# Side-chain replacements in an antibody Fv designed against a lipoyl-binding domain

The target was a lipoyl-binding domain-containing protein from Alphaproteobacteria.

Target sequence: MKIRVKVPKLGLTIEEVTLSSWEKNEGDSVAADEVIATVEGDKANFEVVSPAAGRLLQRVANVGDLVPIGGEIAIVEIG

Starting heavy and light variable domains: VH: EVQLVESGGGLIQPGGSLRLSCAASGLILSNFIMHWVRQAPGKGLEWVSVLYVRGPTLYADSVKGRFTISRNNSKNTLYLQMNSLRAEDTAIYYCARQGQYYLRSWGQGTLVTVSS VL: DIQMTQSPSSVSASVGDRVTITCRASQGIDNGVAWYQQKPGKAPQLLIYAASNLQSGVPPRFSGSGSGTDFTLTITSLQPEDFASYYCQQFDIRTGATFGGGTKVEIK

Here is the predicted structure of the unmutated complex.
């Protein structure tokens, strides 16, 4: 089963973020709630977590990409 | 089977200092967003502090300048250094692991009593 | 800072009753609300996240609803183990978390 990790709503006025860094590599095991990426919006860094335990299958976005709130950045394989 | 175990609470006089510890097992603590939350006897929950993996630490206004959140990665332990303690800091202190916008795993708490 | 105003502060109810607890945010927070149950002498436990999603293992008699500023936790048929305190919570990544004042559900 595959879960798509999306940029969460990070604040009332933030509509898009820049992907600043990956904290995990494709193929790594991830736990539920583990931080996998850092994004930047409106002068601050924010952290995106995996919603589930699994394996980071794909890093869909690249460092430097502008991603809207709700935009997909990664795929986690569960099971 | 994430486990969070707080320790270091006790009785202290006003103006004193304590350091609380939260030992973690079942997770690599440096990869998670971690919080301290407290609850005064008979009262509701009050957020105290958050430690991000890369982001800045944040504190409730009531503790800012007196409390410091930190961690030791080699010991897989979160800390809360509490200085200049006041009677109103009396509470059970919980550490908690954050999910996206919620606190998924909580420790059982450690009691801090600040009294003359 | 986002304030969470929770009501009622207490409710007396019988087994089998329907209980409704509300939280109002001081500004719009979309679906960014969690609900916790706390039994006496125990740590809080997550019931509901993102306003309406049940945490794993939570009985289906619990439900959450709302978006924007007004949020509701409902227990559709109270059981003896549901007599506890309940808290809503929001989290702003930039300013931290805020809890509602709590609701104590007591046996009538």
């Amino acid at each position: 089963m595959k879960i798509r990790v999306k940029v969460p709503k990070l604040g009332l006025t933030i509509e898009e973020v820049t992907l600043s860094s990956w904290e995990k590599n494709e193929g790594d095991s991830v736990a539920a709630d583990e931080v996998i990426a850092t994004v930047e919006g409106d002068k601050a860094n924010f952290e995106v977590v995996s919603p589930a335990a699994g394996r980071l299958l794909q890093r869909v976005a690249n460092v430097g990409d502008l991603v809207p709130i709700g935009g997909e950045i990664a795929i986690v394989e569960i099971g | 089977e994430v486990q969070l175990v707080e320790s270091g609470g006790g009785l202290i006089q006003p103006g004193g200092s304590l350091r609380l510890s939260c030992a973690a097992s079942g997770l690599i603590l440096s990869n998670f967003i971690m919080h301290w939350v407290r609850q005064a006897p008979g009262k509701g929950l009050e957020w105290v502090s958050v430690l991000y993996v890369r982001g800045p630490t944040l504190y409730a206004d009531s503790v800012k300048g007196r409390f410091t959140i930190s961690r030791n990665n080699s010991k897989n332990t979160l800390y809360l250094q509490m200085n200049s303690l006041r009677a109103e800091d009396t509470a059970i202190y919980y550490c908690a692991r954050q999910g996206q916008y919620y606190l998924r795993s909580w420790g059982q708490g450690t009691l801090v009593t600040v009294s003359s | 800072d986002i304030q969470m105003t929770q009501s009622p502060s207490s409710v007396s109810a019988s087994v089998g009753d329907r209980v409704t607890i509300t939280c109002r945010a001081s500004q719009g927070i979309d679906n960014g609300v969690a609900w916790y149950q706390q039994k006496p002498g125990k740590a809080p436990q997550l019931l509901i996240y993102a306003a309406s999603n049940l945490q794993s293992g939570v009985p289906p008699r619990f439900s959450g609803s709302g978006s924007g500023t007004d949020f509701t936790l409902t227990i559709t048929s109270l059981q003896p183990e549901d007599f506890a305190s309940y808290y809503c919570q929001q989290f702003d990544i930039r300013t931290g978390a805020t809890f509602g004042g709590g609701t104590k559900v007591e046996i009538k």

Numbering runs sequentially along each chain, not by an antibody scheme. All structures and binding outcomes described here were computed, and none was measured.

The site comprised target strands carrying Phe46, Glu47 and Val49, together with neighboring loops. Heavy CDR-H2 lay against target Glu47, CDR-H1 met target Asp33, Glu34 and Val35, and heavy Arg97 and Arg104 in CDR-H3 formed salt bridges with target Asp33. The light chain covered target Lys9, Leu10, Leu12 and Phe46.

Each variant was made from, and compared with, the best design so far, called the parent sequence.

## Variant 1

Heavy p.Val53Ile, p.Tyr102Phe and p.Arg104Leu together ranked far worse than the starting sequence. Heavy Val53 had rested on target Val35, while heavy Tyr102 had grazed target Asp33 and heavy Arg104 had paired with its charge. Leucine cannot form that salt bridge, a possible cause of the loss, but no reliable complex was predicted and the three effects could not be separated.

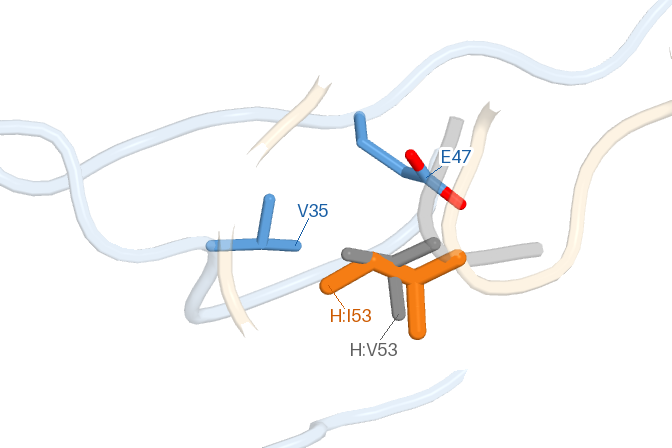
Heavy p.Val53Ile is shown with the old side chain in gray, the new one in orange, and target Val35 and Glu47 in blue. These views use one predicted model apiece and draw its polar contacts as dashes; the discussion ignores those that don't recur across predictions.

## Variant 2

With heavy p.Gly99Ser and p.Arg104Lys, predicted binding was greatly reduced. Heavy Gly99 had sat just within reach of target Asp33 and Val49. Lysine preserved the positive charge at heavy position 104, whereas serine added a side chain where CDR-H3 may have needed glycine's small size or backbone freedom. The model could not place the variant reliably, so this explanation remained tentative.

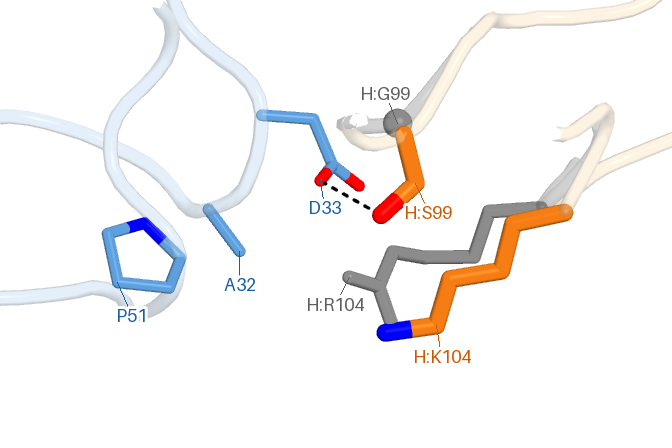
Heavy p.Gly99Ser and p.Arg104Lys appear with target Ala32, Asp33 and Pro51.

## Variant 3

The combination of heavy p.Asn31Ser, p.Gly99Ser and p.Arg104Lys was strongly disfavored by the calculation. Heavy Asn31 in CDR-H1 had hydrogen-bonded to target Glu34, and no dependable structure showed whether serine could do likewise. Because the other two replacements had already fared badly together, little was learned about this position.

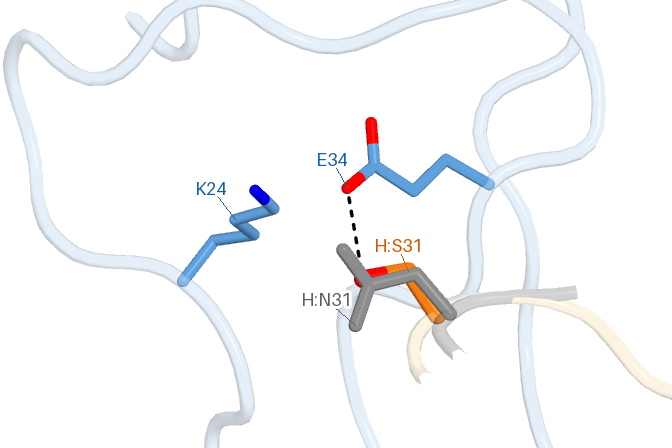
Heavy p.Asn31Ser is drawn beside target Lys24 and Glu34.

## Variant 4

On its own, heavy p.Ile33Val ranked worse. The CDR-H1 isoleucine had nestled against target Val35, but valine only brushed target Val35 and Glu47. Removing one carbon probably loosened a hydrophobic contact, and a new contact between heavy Val53 and target Glu47 did not compensate.

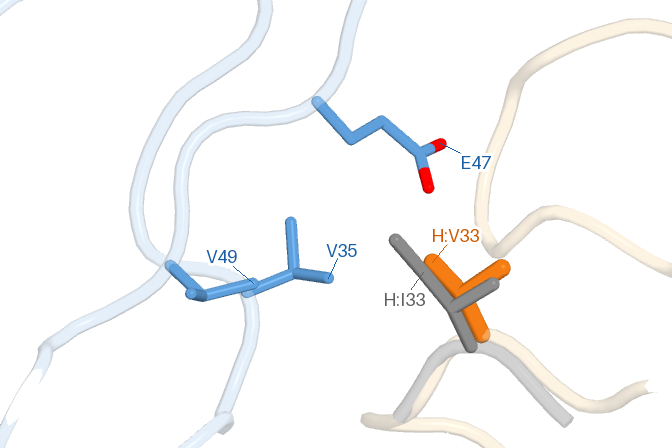
Heavy p.Ile33Val is shown near target Val35, Glu47 and Val49.

## Variant 5

Heavy p.Gly99Met with p.Arg104Ser came out far behind in the prediction. No trustworthy arrangement of the complex emerged. Methionine may have crowded the space near target Asp33 and Val49, and serine could not replace the arginine's salt bridge to target Asp33. The starting design remained the parent sequence.

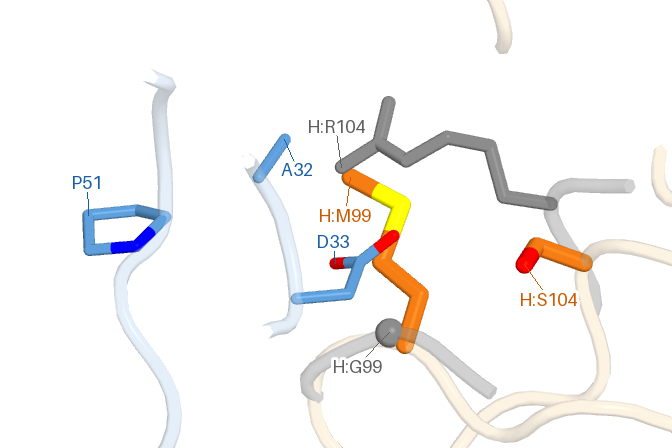
Heavy p.Gly99Met and p.Arg104Ser appear with target Ala32, Asp33 and Pro51.

## Variant 6

After heavy p.Gln98Ser, predicted binding was much stronger, and this variant became the parent sequence. Both glutamine and serine made only marginal contact with target Asp33. The difference appeared two residues along CDR-H3, where heavy Gln100 gained hydrogen bonds to the backbone of target Glu47 and Val49. The smaller side chain probably acted indirectly, letting the loop settle against the target strand.

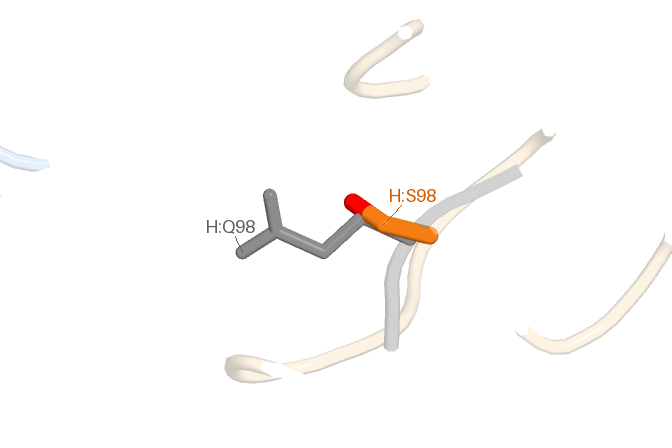
Heavy p.Gln98Ser is shown with no target residue close enough to be drawn.

## Variant 7

Heavy p.Tyr52Phe with light p.Asp92Asn and p.Ile93Tyr left predicted binding essentially unchanged, and the set was not kept. Heavy Phe52 still lay against target Glu47. In CDR-L3, light Tyr93 held target Phe46 but lost the isoleucine's contacts with target Leu10 and Ile14, while light position 92 shifted its glancing contact from target Leu10 to Leu12.

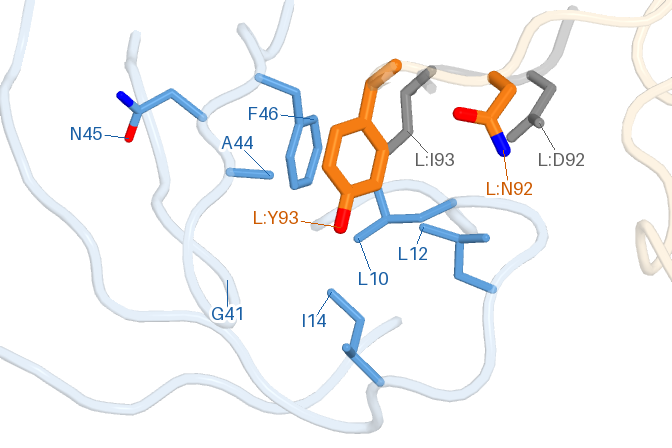
Light p.Ile93Tyr and p.Asp92Asn are drawn among target residues including Leu10, Leu12, Ile14 and Phe46.

## Variant 8

Heavy p.Gly55Leu with light p.Ile93Tyr ranked better, and both entered the parent sequence. Heavy Leu55 in CDR-H2 kept the backbone hydrogen bond to target Glu47 and spread its side chain over target Thr38, Asn45, Phe46 and Glu47. Light Tyr93 retained target Leu10 and Phe46, exchanging Ile14 for Ala44. Heavy Arg54 gained a hydrogen bond to target Ser21, although heavy Arg97 and Tyr101 lost some contacts. Covering more strand surface plausibly helped, but the leucine was never tested alone, so the credit belonged to the pair.

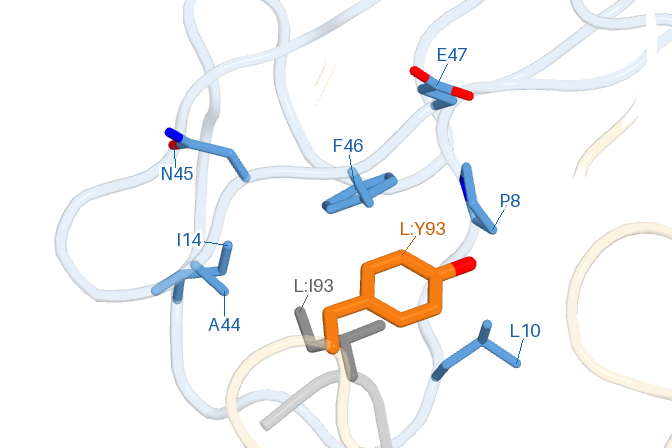
Light p.Ile93Tyr appears among target residues including Leu10, Ile14, Ala44 and Phe46.

## Variant 9

A variant carrying heavy p.Tyr52Phe and light p.Asp92Asn ranked about level with the parent sequence, which was retained. The heavy-chain ring stayed against target Glu47, and light Asn92 merely skimmed target Leu12 where aspartate had lacked a steady partner. A new hydrogen bond from light Tyr93 to the target Glu47 backbone brought no evident advantage.

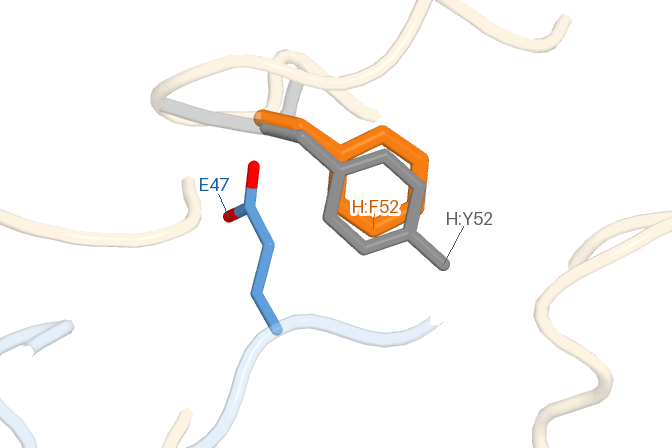
Heavy p.Tyr52Phe is shown beside target Glu47.

## Variant 10

Heavy p.Gly99Arg, light p.Ile29Val and light p.Asp30Asn made predicted binding much weaker. Heavy Arg99 pressed against target Asp33 and Pro51 without forming a salt bridge, and heavy Arg54 lost its packing against target Ser21 and Thr38. In CDR-L1, light position 29 still grazed target Gly11, and light Asn30 added a hydrogen bond to the target Leu12 backbone. Crowding at heavy position 99 would fit the serine and methionine results too, though no variant isolated it.

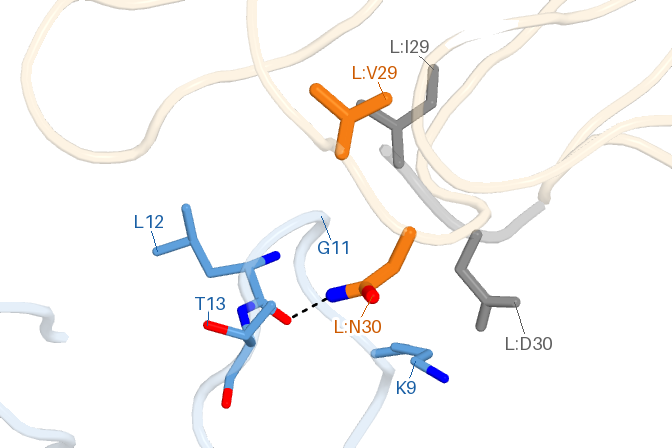
Light p.Asp30Asn and p.Ile29Val appear with target Lys9, Gly11, Leu12 and Thr13.

## Variant 11

Heavy p.Tyr101Val with light p.Ile29Leu and p.Arg94Tyr was neither favored nor disfavored, and was set aside. Heavy Val101 kept only a trace of the tyrosine's contact with target Leu10. Light Tyr94 brushed target Lys43 where arginine had leaned on target Ala44, and light position 29 stayed at the fringe of target Gly11. These contacts apparently contributed little, unless opposing effects canceled.

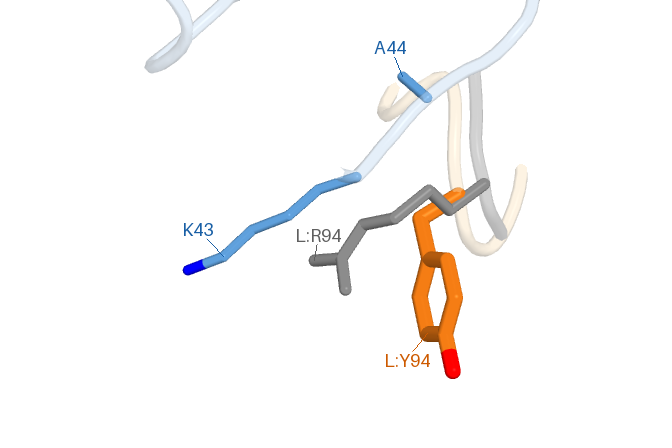
Light p.Arg94Tyr is drawn with target Lys43 and Ala44.

## Variant 12

Heavy p.Asn31Ile, p.Ile33Val and p.Tyr52Gly ranked far worse as a group. Heavy Ile31 kept the backbone hydrogen bond with target Val35, but its nonpolar side chain could not hydrogen-bond to target Glu34. Heavy Val33 again drew back from target Val35, and heavy Gly52 left no ring to cover target Glu47. The losses probably accumulated across both loops.

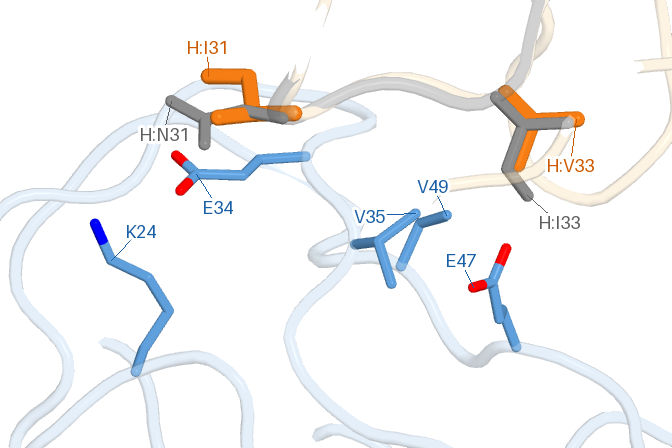
Heavy p.Asn31Ile and p.Ile33Val are shown with target residues including Glu34, Val35 and Glu47.

## Variant 13

When heavy p.Tyr52Phe was made alone, predicted binding was about the same, and the parent sequence stood. Phenylalanine preserved the contact with target Glu47, suggesting that the tyrosine hydroxyl was dispensable. Elsewhere, light Tyr93 gained a hydrogen bond to the target Glu47 backbone, while heavy Leu55 lost touch with target Thr38.

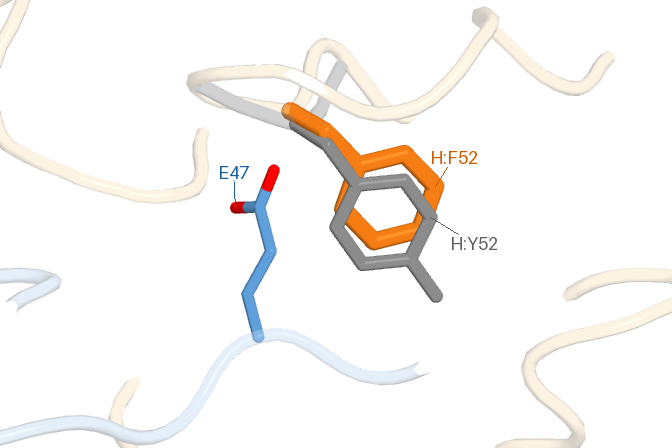
Heavy p.Tyr52Phe appears next to target Glu47.

## Variant 14

Heavy p.Val53Asn and p.Gln100Leu, combined with light p.Tyr93Met, came out far behind in the prediction. Heavy Leu100 still met target Pro8, but lost the packing against target Val49 and, lacking an amide, the hydrogen bonds to that strand. Heavy Asn53 kept valine's contacts while placing a polar group against nonpolar target Val35. Light Met93 reached target Phe46 and Glu47 but released Leu10 and Ala44. Losing the bonds gained in variant 6 was a plausible cause, although any of the three replacements could have contributed.

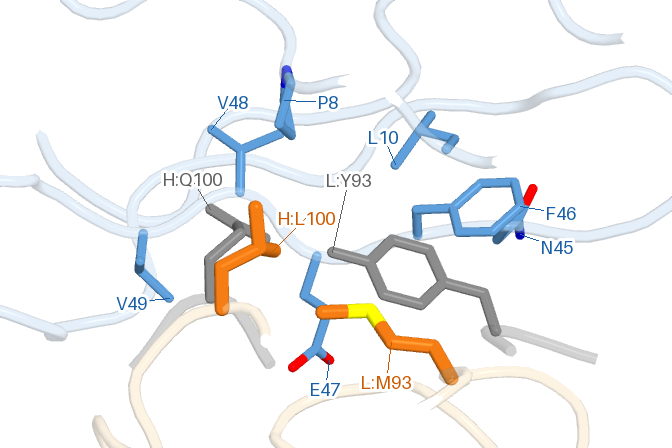
Heavy p.Gln100Leu and light p.Tyr93Met are drawn with target residues including Pro8, Phe46, Glu47 and Val49.

## Variant 15

Light p.Thr95Ser made no appreciable difference to predicted binding and was not carried forward. Neither side chain at this CDR-L3 position steadily contacted the target, which probably explains why the conservative replacement was tolerated.

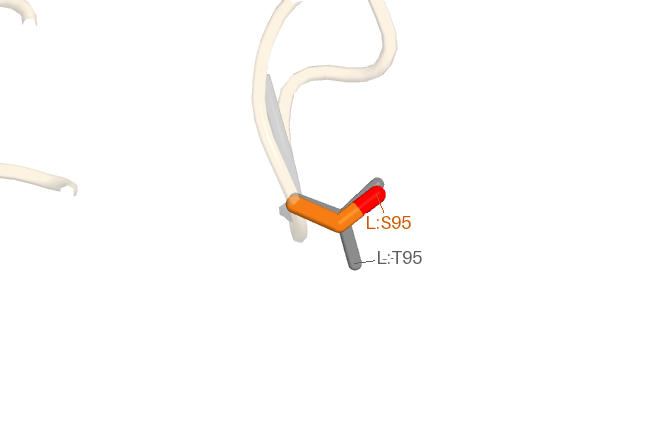
Light p.Thr95Ser is shown without target residues, none being near enough to draw.

## Variant 16

Heavy p.Tyr102Ala and p.Arg104Lys with light p.Ala51Thr were favored by the calculation, and all three joined the parent sequence. Heavy Lys104 maintained the salt bridge to target Asp33. Heavy Ala102 gave up a faint contact with that aspartate, and light position 51 in CDR-L2 had no steady target contact before or after. Light Asp30 moved from target Lys9 to hydrogen-bond with the target Gly11 backbone, and light Asn31 met target Leu10.

An indirect adjustment of CDR-L1 may have helped, but no single replacement could be credited. The tolerance of lysine here also cast suspicion on heavy p.Gly99Ser in variants 2 and 3, although the background differed.

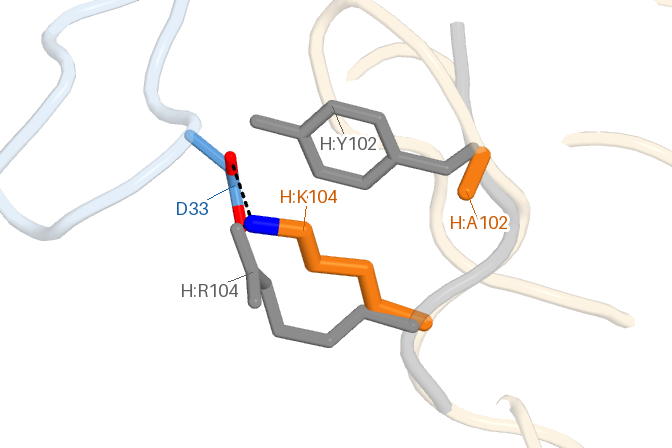
Heavy p.Arg104Lys and p.Tyr102Ala appear with target Asp33.

## Variant 17

Heavy p.Tyr52Asn reduced predicted binding and was not kept. Asparagine still lay against target Glu47, so the local contacts did not explain the result, although light Asp30 lost its hydrogen bond to target Gly11 and light Asn31 its packing there. Taken with the phenylalanine and glycine variants, this suggested that an aromatic ring helped to seat the antibody.

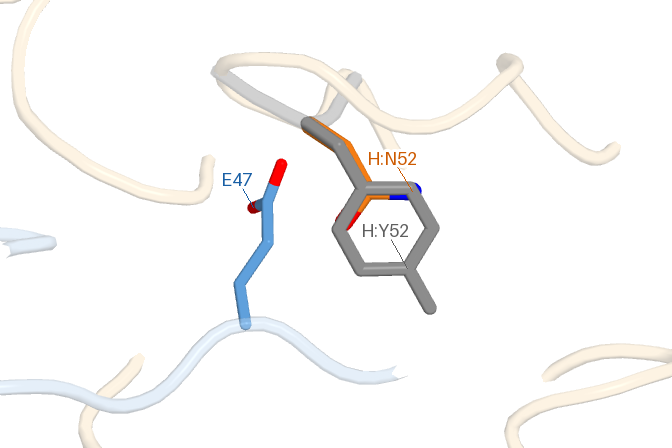
Heavy p.Tyr52Asn is drawn beside target Glu47.

## The final design and what the target wants

Variant 16 was the best design overall and ranked far better than the start. It carried heavy p.Gly55Leu, p.Gln98Ser, p.Tyr102Ala and p.Arg104Lys, with light p.Ala51Thr and p.Ile93Tyr.

Final sequence: VH: EVQLVESGGGLIQPGGSLRLSCAASGLILSNFIMHWVRQAPGKGLEWVSVLYVRLPTLYADSVKGRFTISRNNSKNTLYLQMNSLRAEDTAIYYCARSGQYALKSWGQGTLVTVSS VL: DIQMTQSPSSVSASVGDRVTITCRASQGIDNGVAWYQQKPGKAPQLLIYATSNLQSGVPPRFSGSGSGTDFTLTITSLQPEDFASYYCQQFDYRTGATFGGGTKVEIK

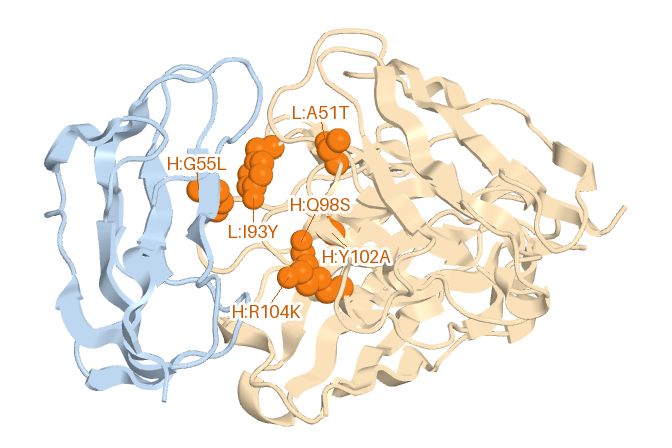
The whole final complex is shown with the target in pale blue, the binder in pale orange, and side chains that differ from the start as orange spheres.

The predictions favored a binder that held the target strand from Asn45 to Val49 through both hydrogen bonds and packing. Heavy Gln100 supplied an amide for the strand's backbone once heavy position 98 was a small serine. Heavy position 52 called for an aromatic ring against target Glu47, and heavy Leu55 and light Tyr93 were favored as a pair around target Phe46.

At the neighboring target loop, the calculation preferred isoleucine over the shorter valine at heavy position 33, against target Val35. Every favored design also kept heavy Val53 on that residue, heavy Asn31 bonded to target Glu34, heavy Arg54 opposite target Glu23, and positive charges at heavy positions 97 and 104 facing target Asp33.

The clearest changes to avoid, by these predictions, were shortening heavy Ile33 and removing the ring at heavy position 52. Replacing heavy Gly99, Val53, Asn31 or Gln100, or neutralizing heavy position 104, also accompanied large predicted losses, although each was tested only in combination.